# Nanobody designs against a thioredoxin-like fold domain-containing protein from Heimdallarchaeota archaeon

Target sequence: MKKPKVEVFSPVGVCGCSFATWIDNVWDILMKYKDYLEIESLTSDSSRAHKLGVGGQTVVINGESIPVFLLEQTLLKLLGKTLPIGDVL

Starting nanobody, numbered sequentially along the chain: EVQLVESGGGLVQAGGSLGLSCSASGLIFGDNVDGWYRQAPGKQREFVARIKFSGKTEYADTVKGRFTISRDNAKNTVYLQMNSLKPEDTAVYYCSSGDLNTREYWGQGTLVTVSS

Co-folded model of the target and the binder:
Amino acid sequence: MKKPKVEVFSPVGVCGCSFATWIDNVWDILMKYKDYLEIESLTSDSSRAHKLGVGGQTVVINGESIPVFLLEQTLLKLLGKTLPIGDVL
Amino acid sequence: EVQLVESGGGLVQAGGSLGLSCSASGLIFGDNVDGWYRQAPGKQREFVARIKFSGKTEYADTVKGRFTISRDNAKNTVYLQMNSLKPEDTAVYYCSSGDLNTREYWGQGTLVTVSS
């Protein structure tokens, strides 16, 4: 089964204060599941961001923007309902 | 090539203090989540301290109030100040850094021995 791809979009030329706090939270969640995910960091000026119609401070999974408060719940669903601590690997 | 190199380990008496340093090449600490882990003989590696993208710090409960992590961006160096050391703090201490793609980089470790 292919690992879900998680794309994290960072702002360009923006004050880092709100982004730094946001990315702290995103990173904390992604690290819990990193062995089961493909994670890519991109900028808001990338061709990928343009194609998706997204800006900075955005997490995209399967073409859909996911707010940080739903991020972990979304990952759990994609990884097959059972997180693998003791189960999958 | 990324390299993290720890220094400052050694033998210290219980109740004493020791400062560890970690220098990096091939990455920039302030752009990552940087931290310290430790591994005592026969145990799993455990989290000690980290300093995150925002500069926020987190500590393991076992070291809170005794250890302080800091980062000097000008020297591209991360520090761990260890005070009120106990024999149970004896371990190999590893510097770590995690980037925005959640890739982790590790140093080779420095031994800290706390004698009673």
């Amino acid at each position: 089964m292919k690992k879900p791809k998680v794309e994290v979009f960072s702002p360009v030329g923006v004050c880092g204060c709100s982004f730094a706090t946001w990315i702290d939270n995103v990173w904390d969640i992604l690290m819990k599941y990193k062995d089961y995910l493909e994670i890519e960091s991109l900028t808001s000026d990338s061709s990928r961001a343009h194609k998706l119609g997204v800006g900075g401070q955005t997490v995209v999974i399967n073409g859909e923007s996911i707010p940080v408060f739903l991020l972990e719940q979304t990952l759990l669903k994609l990884l097959g309902k059972t997180l693998p601590i003791g189960d999958v690997l | 090539e990324v390299q993290l190199v720890e220094s400052g380990g050694g033998l210290v008496q219980a109740g004493g203090s020791l400062g560890l340093s970690c220098s990096a090449s091939g990455l920039i600490f302030g752009d990552n989540v940087d931290g310290w882990y430790r591994q005592a003989p026969g145990k799993q590696r455990e989290f000690v301290a980290r300093i995150k993208f925002s500069g926020k710090t987190e500590y393991a409960d076992t070291v809170k109030g005794r250890f302080t992590i800091s980062r000097d961006n000008a020297k591209n160096t991360v520090y761990l100040q260890m005070n009120s050391l106990k024999p149970e703090d004896t371990a190999v201490y590893y510097c770590s850094s995690g980037d925005l793609n959640t890739r982790e980089y590790w140093g080779q470790g420095t031994l800290v021995t706390v004698s009673s």

All structures and effects on binding described here came from computation, not from experiment.

## Round 1: arginine in place of Lys52, asparagine in place of Lys56

The variant was predicted to bind far worse than the starting nanobody, which remained the reference. In CDR2, Lys52 had rested against target Asp24 and formed a salt bridge with Asp28, while Lys56 only grazed Asp24. Arginine keeps the charge, so its bulkier tip may have fitted poorly, but no reliable pose emerged to check this.

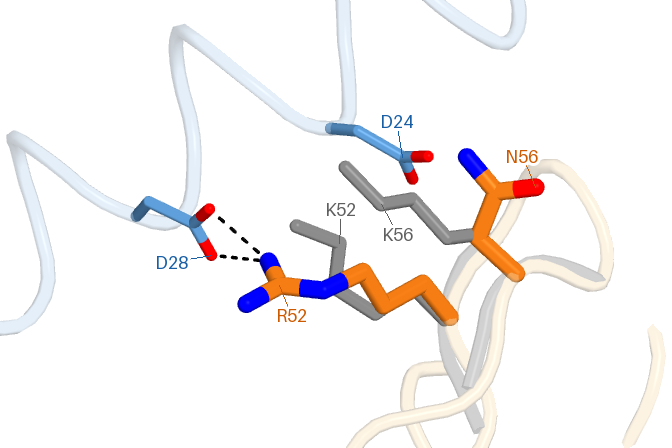
Arg52 and Asn56 near target Asp24 and Asp28, with old side chains gray, new ones orange and target residues blue. Each close-up shows one of several predicted models, with close polar atoms joined by dashes; the discussion ignores those that don't recur across predictions.

## Round 2: arginine in place of Ser54, asparagine in place of Gly98

The modelled interaction became much weaker, and its geometry uncertain. Ser54 had sat against target Ala20 and made two hydrogen bonds to Asp24, one involving backbone. Gly98, in CDR3, had just brushed target Trp27. Either larger side chain could have crowded the interface.

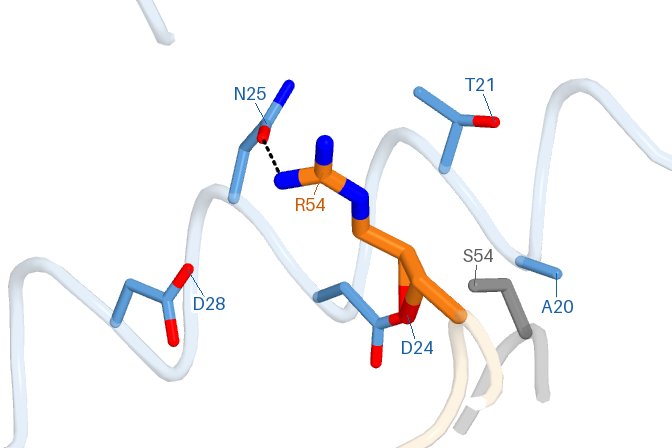
Arg54 with target Ala20, Thr21, Asp24, Asn25 and Asp28.

## Round 3: leucine in place of Val33, asparagine in place of Asp34, serine in place of Gly98

This design ranked lower than the reference. Val33, in CDR1, had leaned on target Trp27, which Gly98 grazed, and Asp34 had no lasting target contact. The variant could not be placed reliably, leaving the cause open.

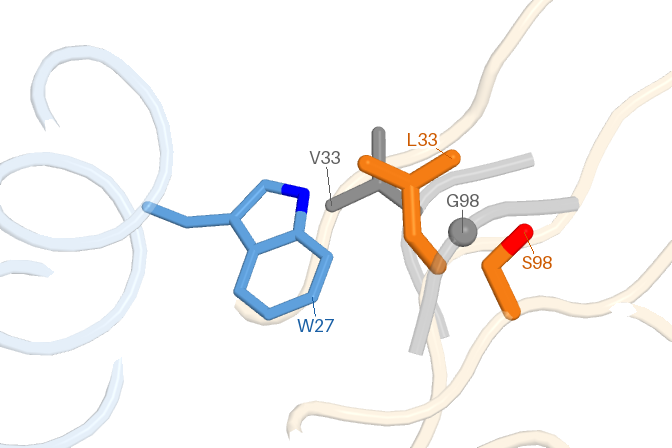
Leu33 and Ser98 beside target Trp27.

## Round 4: threonine in place of Asn101, phenylalanine in place of Thr102

The pair was predicted to bind better, and the design became the reference. Thr102 had touched target Met31, Lys34 and Ile39. Phe102 gave up Lys34 and added Val8, Trp27 and Leu30, a hydrophobic patch between helix and strands that plausibly suits a large ring.

Thr101 lost asparagine's hydrogen bond to the backbone of target Ser41, but the nanobody's Leu100 gained a backbone hydrogen bond to that serine. The two replacements were not tested separately.

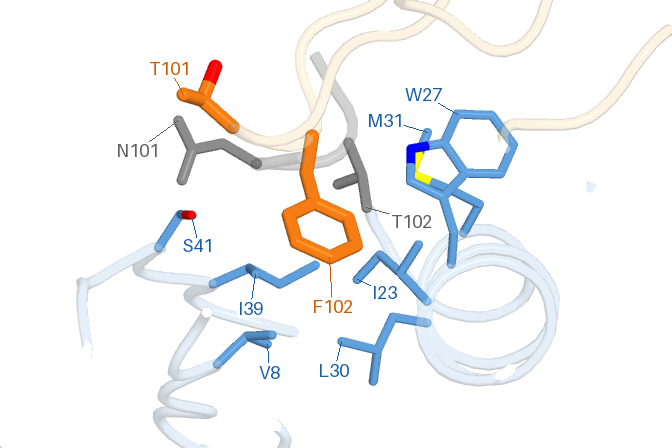
Phe102 and Thr101 among target Val8, Ile23, Trp27, Leu30, Met31, Ile39 and Ser41.

## Round 5: proline in place of Val33, valine in place of Gly98, methionine in place of Phe102

By the model, this variant was less likely to bind. Pro33 kept the contact with target Trp27, and Val98 added packing and a backbone hydrogen bond there. Met102, however, reached target Lys34 while losing Val8 and Ile39, and Leu100 lost its bond to target Ser41. Extra contact with Trp27 apparently did not make up for these losses.

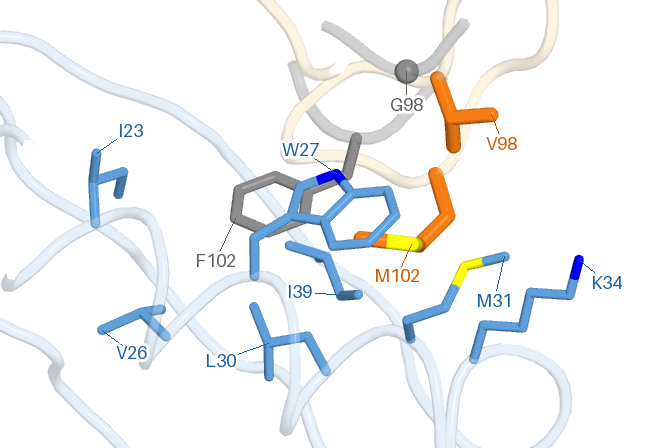
Met102 and Val98 with target Trp27, Leu30, Met31, Lys34, Ile39 and neighbors.

## Round 6: leucine in place of Phe102, valine in place of Arg103

The modelled interaction got weaker. Leu102 kept most of the ring's partners but traded target Val8 for Lys34, suggesting a shallower fit. Neither residue at 103 made steady contact. The backbone hydrogen bonds from Asp99 to target Trp27 and from Leu100 to target Ser41 also disappeared.

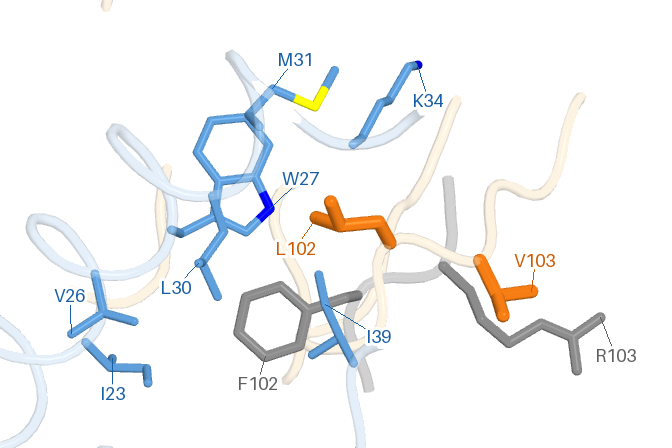
Leu102 and Val103 with target Trp27, Leu30, Met31, Lys34, Ile39 and neighbors.

## Round 7: methionine in place of Phe53, asparagine in place of Ser54

These replacements ranked far below the reference. Like phenylalanine, Met53 lay against target Ile23, Asp24 and Trp27 and kept the backbone hydrogen bond to Asp24. Asn54 exchanged one of serine's bonds to Asp24 for one to Thr21. Losing that bond or the rigid ring may have mattered, though such similar contacts hardly explain so large a drop.

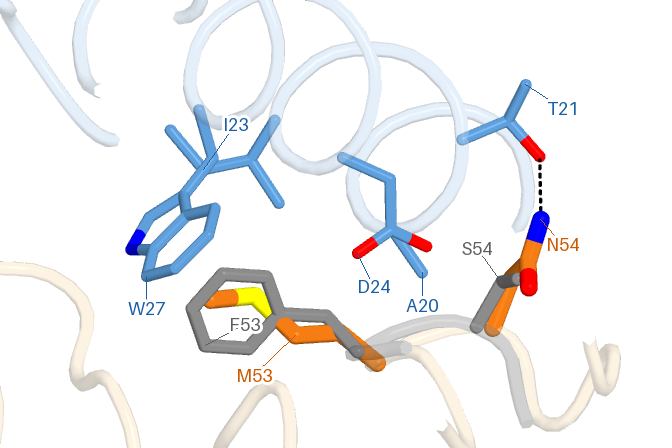
Met53 and Asn54 with target Ala20, Thr21, Ile23, Asp24 and Trp27.

## Round 8: valine in place of Phe53, histidine in place of Leu100, isoleucine in place of Phe102

Predicted binding was much worse, with no dependable pose. Both aromatic rings gave way to smaller, branched side chains, and polar histidine displaced a leucine that had covered target Phe19 and Ile23. Hydrophobic packing probably suffered at several sites.

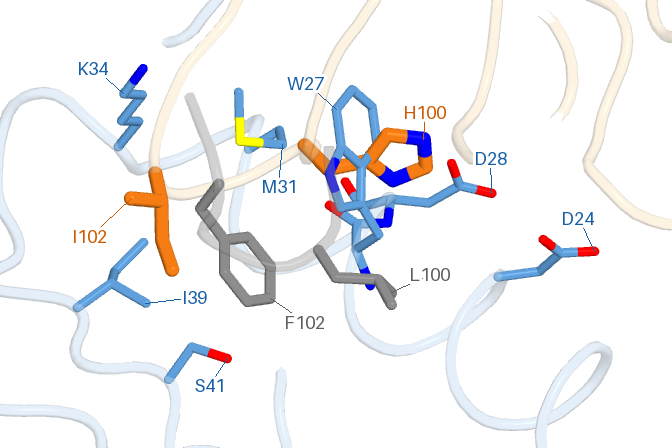
Ile102 and His100 overlaid on the reference pose, near target Trp27, Met31, Ile39 and Ser41.

## Round 9: aspartate in place of Phe53, arginine in place of Ser54, proline in place of Phe102

The model rated this design far less likely to bind and could not settle its position. Asp53 would put a negative charge beside target Asp24, Arg54 would remove serine's hydroxyl, and Pro102 would constrain the loop while filling little of the hydrophobic patch.

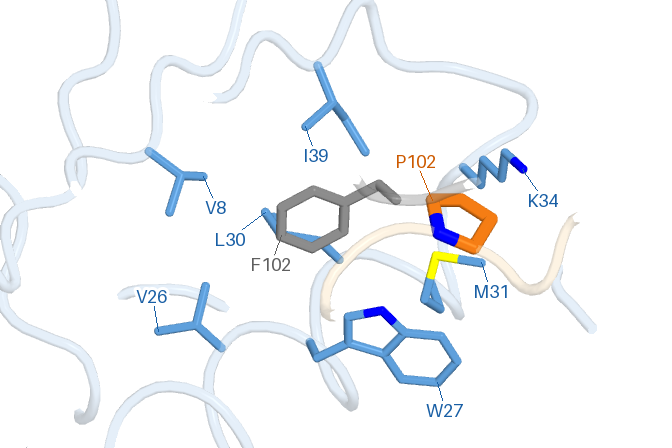
Pro102 overlaid on the reference pose, near target Val8, Trp27, Leu30, Met31 and Ile39.

## Round 10: alanine in place of Val33, arginine in place of Lys52, leucine in place of Phe102

The variant ranked far lower and lacked a trustworthy pose. Ala33 and Leu102 both offered less surface to target Trp27, while Arg52 altered the salt-bridge partner of target Asp28. Arg52 and Leu102 had each appeared in a lower-ranked design already, though neither alone.

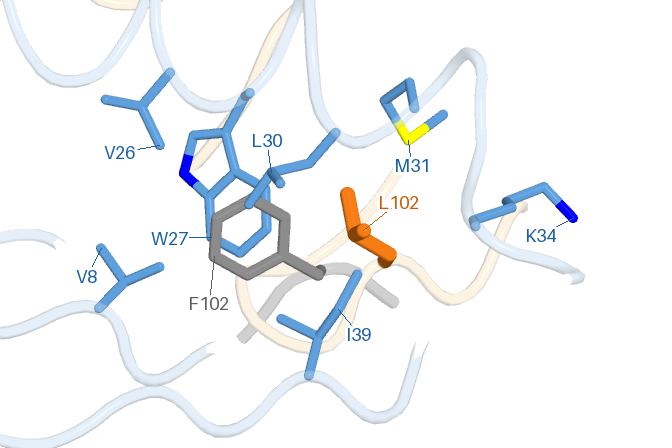
Leu102 with target Val8, Val26, Trp27, Leu30, Met31, Lys34 and Ile39.

## Round 11: glycine in place of Ser54, glutamine in place of Gly98, tyrosine in place of Phe102

A much weaker interaction was modelled, with the placement unresolved. Gly54 had no side chain to bond to target Asp24, and Gln98 added bulk beside Trp27. Tyr102 kept the ring, but its hydroxyl may have been unwelcome among nonpolar target residues.

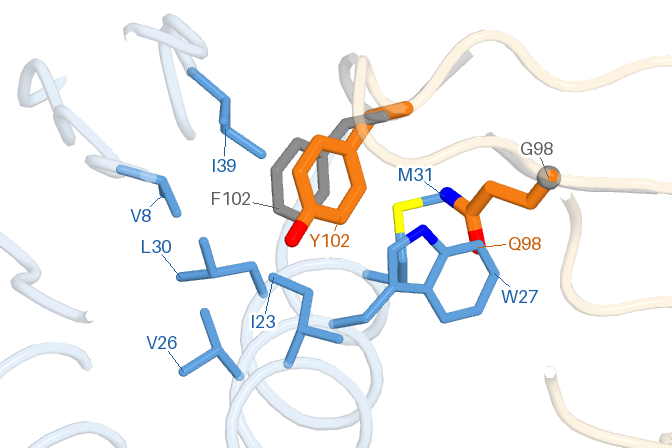
Tyr102 and Gln98 overlaid on the reference pose, near target Val8, Trp27, Leu30 and Ile39.

## Round 12: serine in place of Phe53, proline in place of Asp99

This pair was predicted to bind far worse. Serine is too small to cover target Ile23 and Trp27 as Phe53 had, and proline may have distorted the backbone through which Asp99 bonded to Trp27. No reliable pose was available to support either explanation.

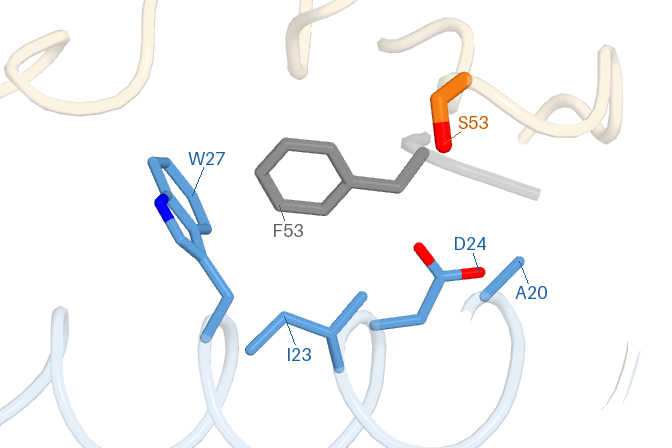
Ser53 overlaid on the reference pose, near target Ala20, Ile23, Asp24 and Trp27.

## Round 13: leucine in place of Phe29, asparagine in place of Thr101, isoleucine in place of Phe102

The design ranked lower. Position 29 made no steady contact before or after. Asn101 recovered its hydrogen bond to the backbone of target Ser41, while Leu100 lost its own. Ile102 touched target Lys34 but missed Val8 and Leu30, again suggesting that the ring filled the patch more completely.

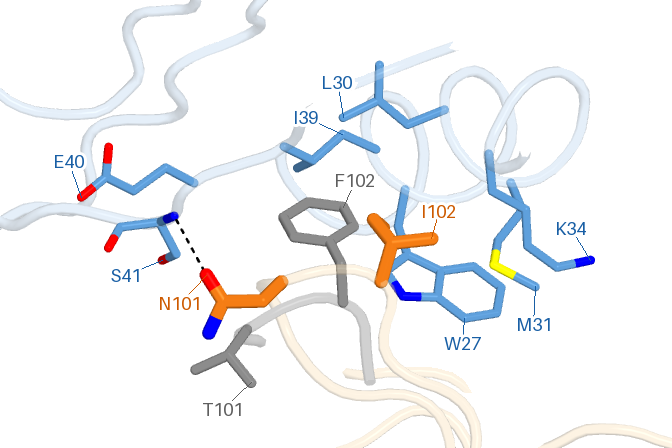
Ile102 and Asn101 with target Trp27, Met31, Lys34, Ile39, Ser41 and neighbors.

## Round 14: arginine in place of Lys52, leucine in place of Asp99, leucine in place of Phe102

Binding was far less likely by the model, and the pose was uncertain. Arg52 and Leu102 again disturbed the salt bridge site and the hydrophobic patch. Asp99 had bonded to target Trp27 through its backbone, which leucine could in principle also do, so that replacement's share was unclear.

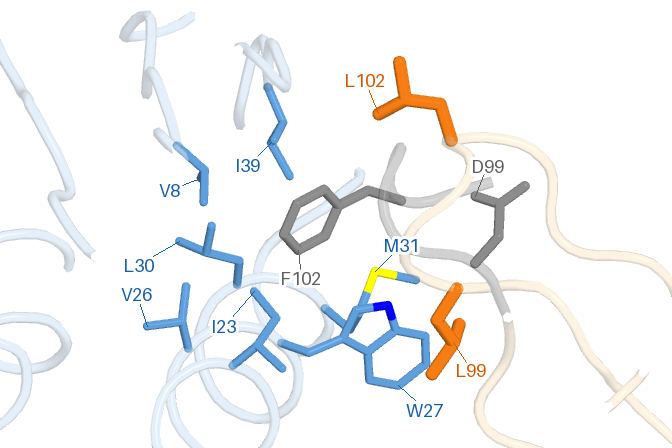
Leu102 and Leu99 overlaid on the reference pose, near target Val8, Ile23, Trp27 and Ile39.

## Round 15: leucine in place of each of Phe29, Asp31 and Val33

The modelled interaction got stronger, and the three leucines were carried into a new reference. Leu29 stayed off the target, Leu31 brushed target Phe19 where aspartate had made no steady contact, and Leu33 lay against Trp27 as valine had. Phe102 added target Ile23 and Val26, although Asp99 lost its bond to Trp27.

A more hydrophobic CDR1 may have helped the nanobody settle against the helix. No single leucine could take the credit, and Leu33 and Leu29 had each featured in a lower-ranked design.

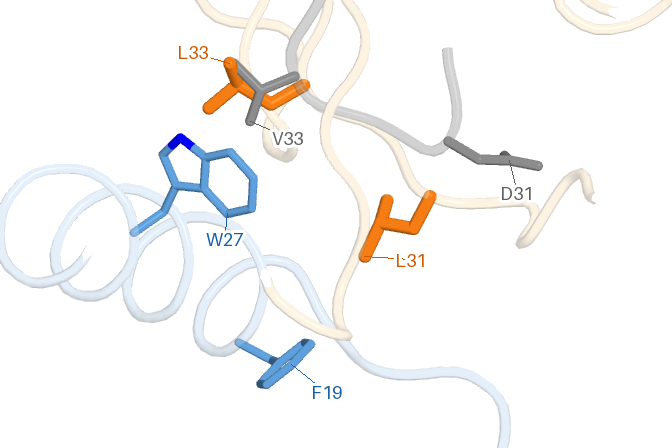
Leu33 and Leu31 with target Phe19 and Trp27.

## Round 16: alanine in place of Gly98, proline in place of Asp99, valine in place of Leu100

The variant fell far below the new reference in rank, with no credible pose. Gly98 and Asp99 had only skimmed target Trp27, whereas Leu100 had covered Phe19 and Ile23 and bonded to Ser41. Proline, present also in round 12, may have forced CDR3 out of shape.

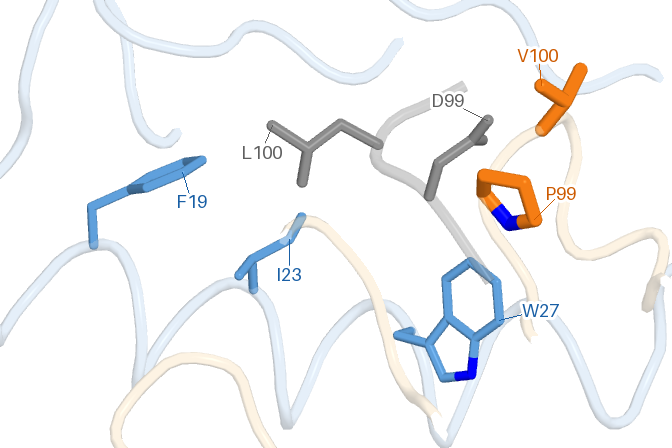
Val100 and Pro99 overlaid on the reference pose, near target Phe19, Ile23 and Trp27.

## Round 17: glycine in place of Leu33, isoleucine in place of Phe102, methionine in place of Glu104

The prediction was for much worse binding, without a well-defined pose. Gly33 removed a side chain from target Trp27, and Ile102 shrank the main hydrophobic anchor. Glu104 had touched target Trp27 and Met31 and formed a salt bridge with Lys34, which neutral methionine cannot make.

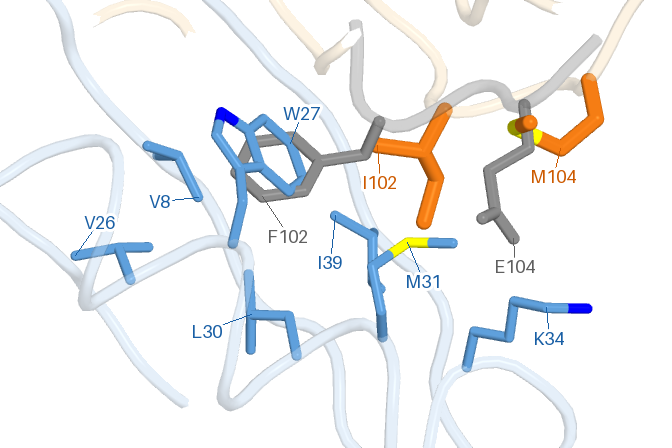
Ile102 and Met104 with target Val8, Trp27, Met31, Lys34, Ile39 and neighbors.

## Round 18: serine in place of Gly30, serine in place of Gly98, threonine in place of Leu100

This design was predicted to bind better, and all three replacements were kept. Ser98 packed against target Trp27 and hydrogen-bonded to it, where glycine had hardly touched. Thr100 retained leucine's contacts with target Phe19 and Ile23, and the backbone hydrogen bond to Ser41 passed to Thr101. Position 30 remained off the interface.

Trp27 also gained the nanobody's Arg50 as a partner and lost Glu104. Serine's new bond plausibly helped, but Ser98 was also in the lower-ranked design of round 3, so its value may depend on its neighbors.

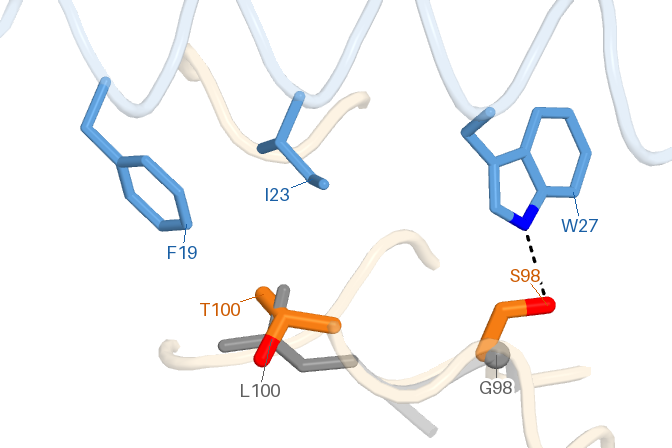
Thr100 and Ser98 with target Phe19, Ile23 and Trp27.

## Final design

The round 18 design was the best overall. It combined the replacements from rounds 4, 15 and 18, ranked far higher than the start and had a confidently predicted interface.

Final sequence: EVQLVESGGGLVQAGGSLGLSCSASGLILSLNLDGWYRQAPGKQREFVARIKFSGKTEYADTVKGRFTISRDNAKNTVYLQMNSLKPEDTAVYYCSSSDTTFREYWGQGTLVTVSS

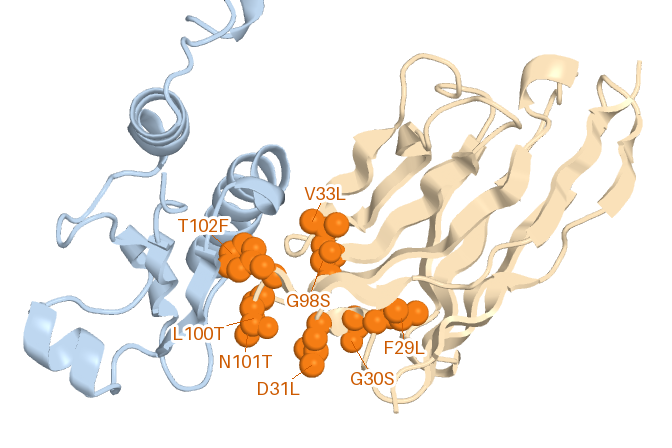
The final complex, with the target pale blue, the nanobody pale orange and side chains that differ from the start as orange spheres.

## What the target wants from a binder

The predictions favored hydrophobic cover of the helix around target Trp27. Phe102 was central, reaching target Val8, Ile23, Val26, Trp27, Leu30, Met31 and Ile39. Phe53 supplied a second ring against Ile23 and Trp27. Leu33, Arg50 and a small hydrogen-bonding Ser98 completed the cover of Trp27, while leucine or threonine at 100 served target Phe19 and Ile23.

Around this core, the favored designs paired Lys52 with target Asp28, Ser54 with target Asp24 and Glu104 with target Lys34, and kept a backbone hydrogen bond from position 100 or 101 to target Ser41.

The predictions argued against replacing either ring or Ser54, and against arginine at 52 or proline at 99. Every design that did so ranked lower, although each carried other replacements too, so these preferences remain inferences from combinations.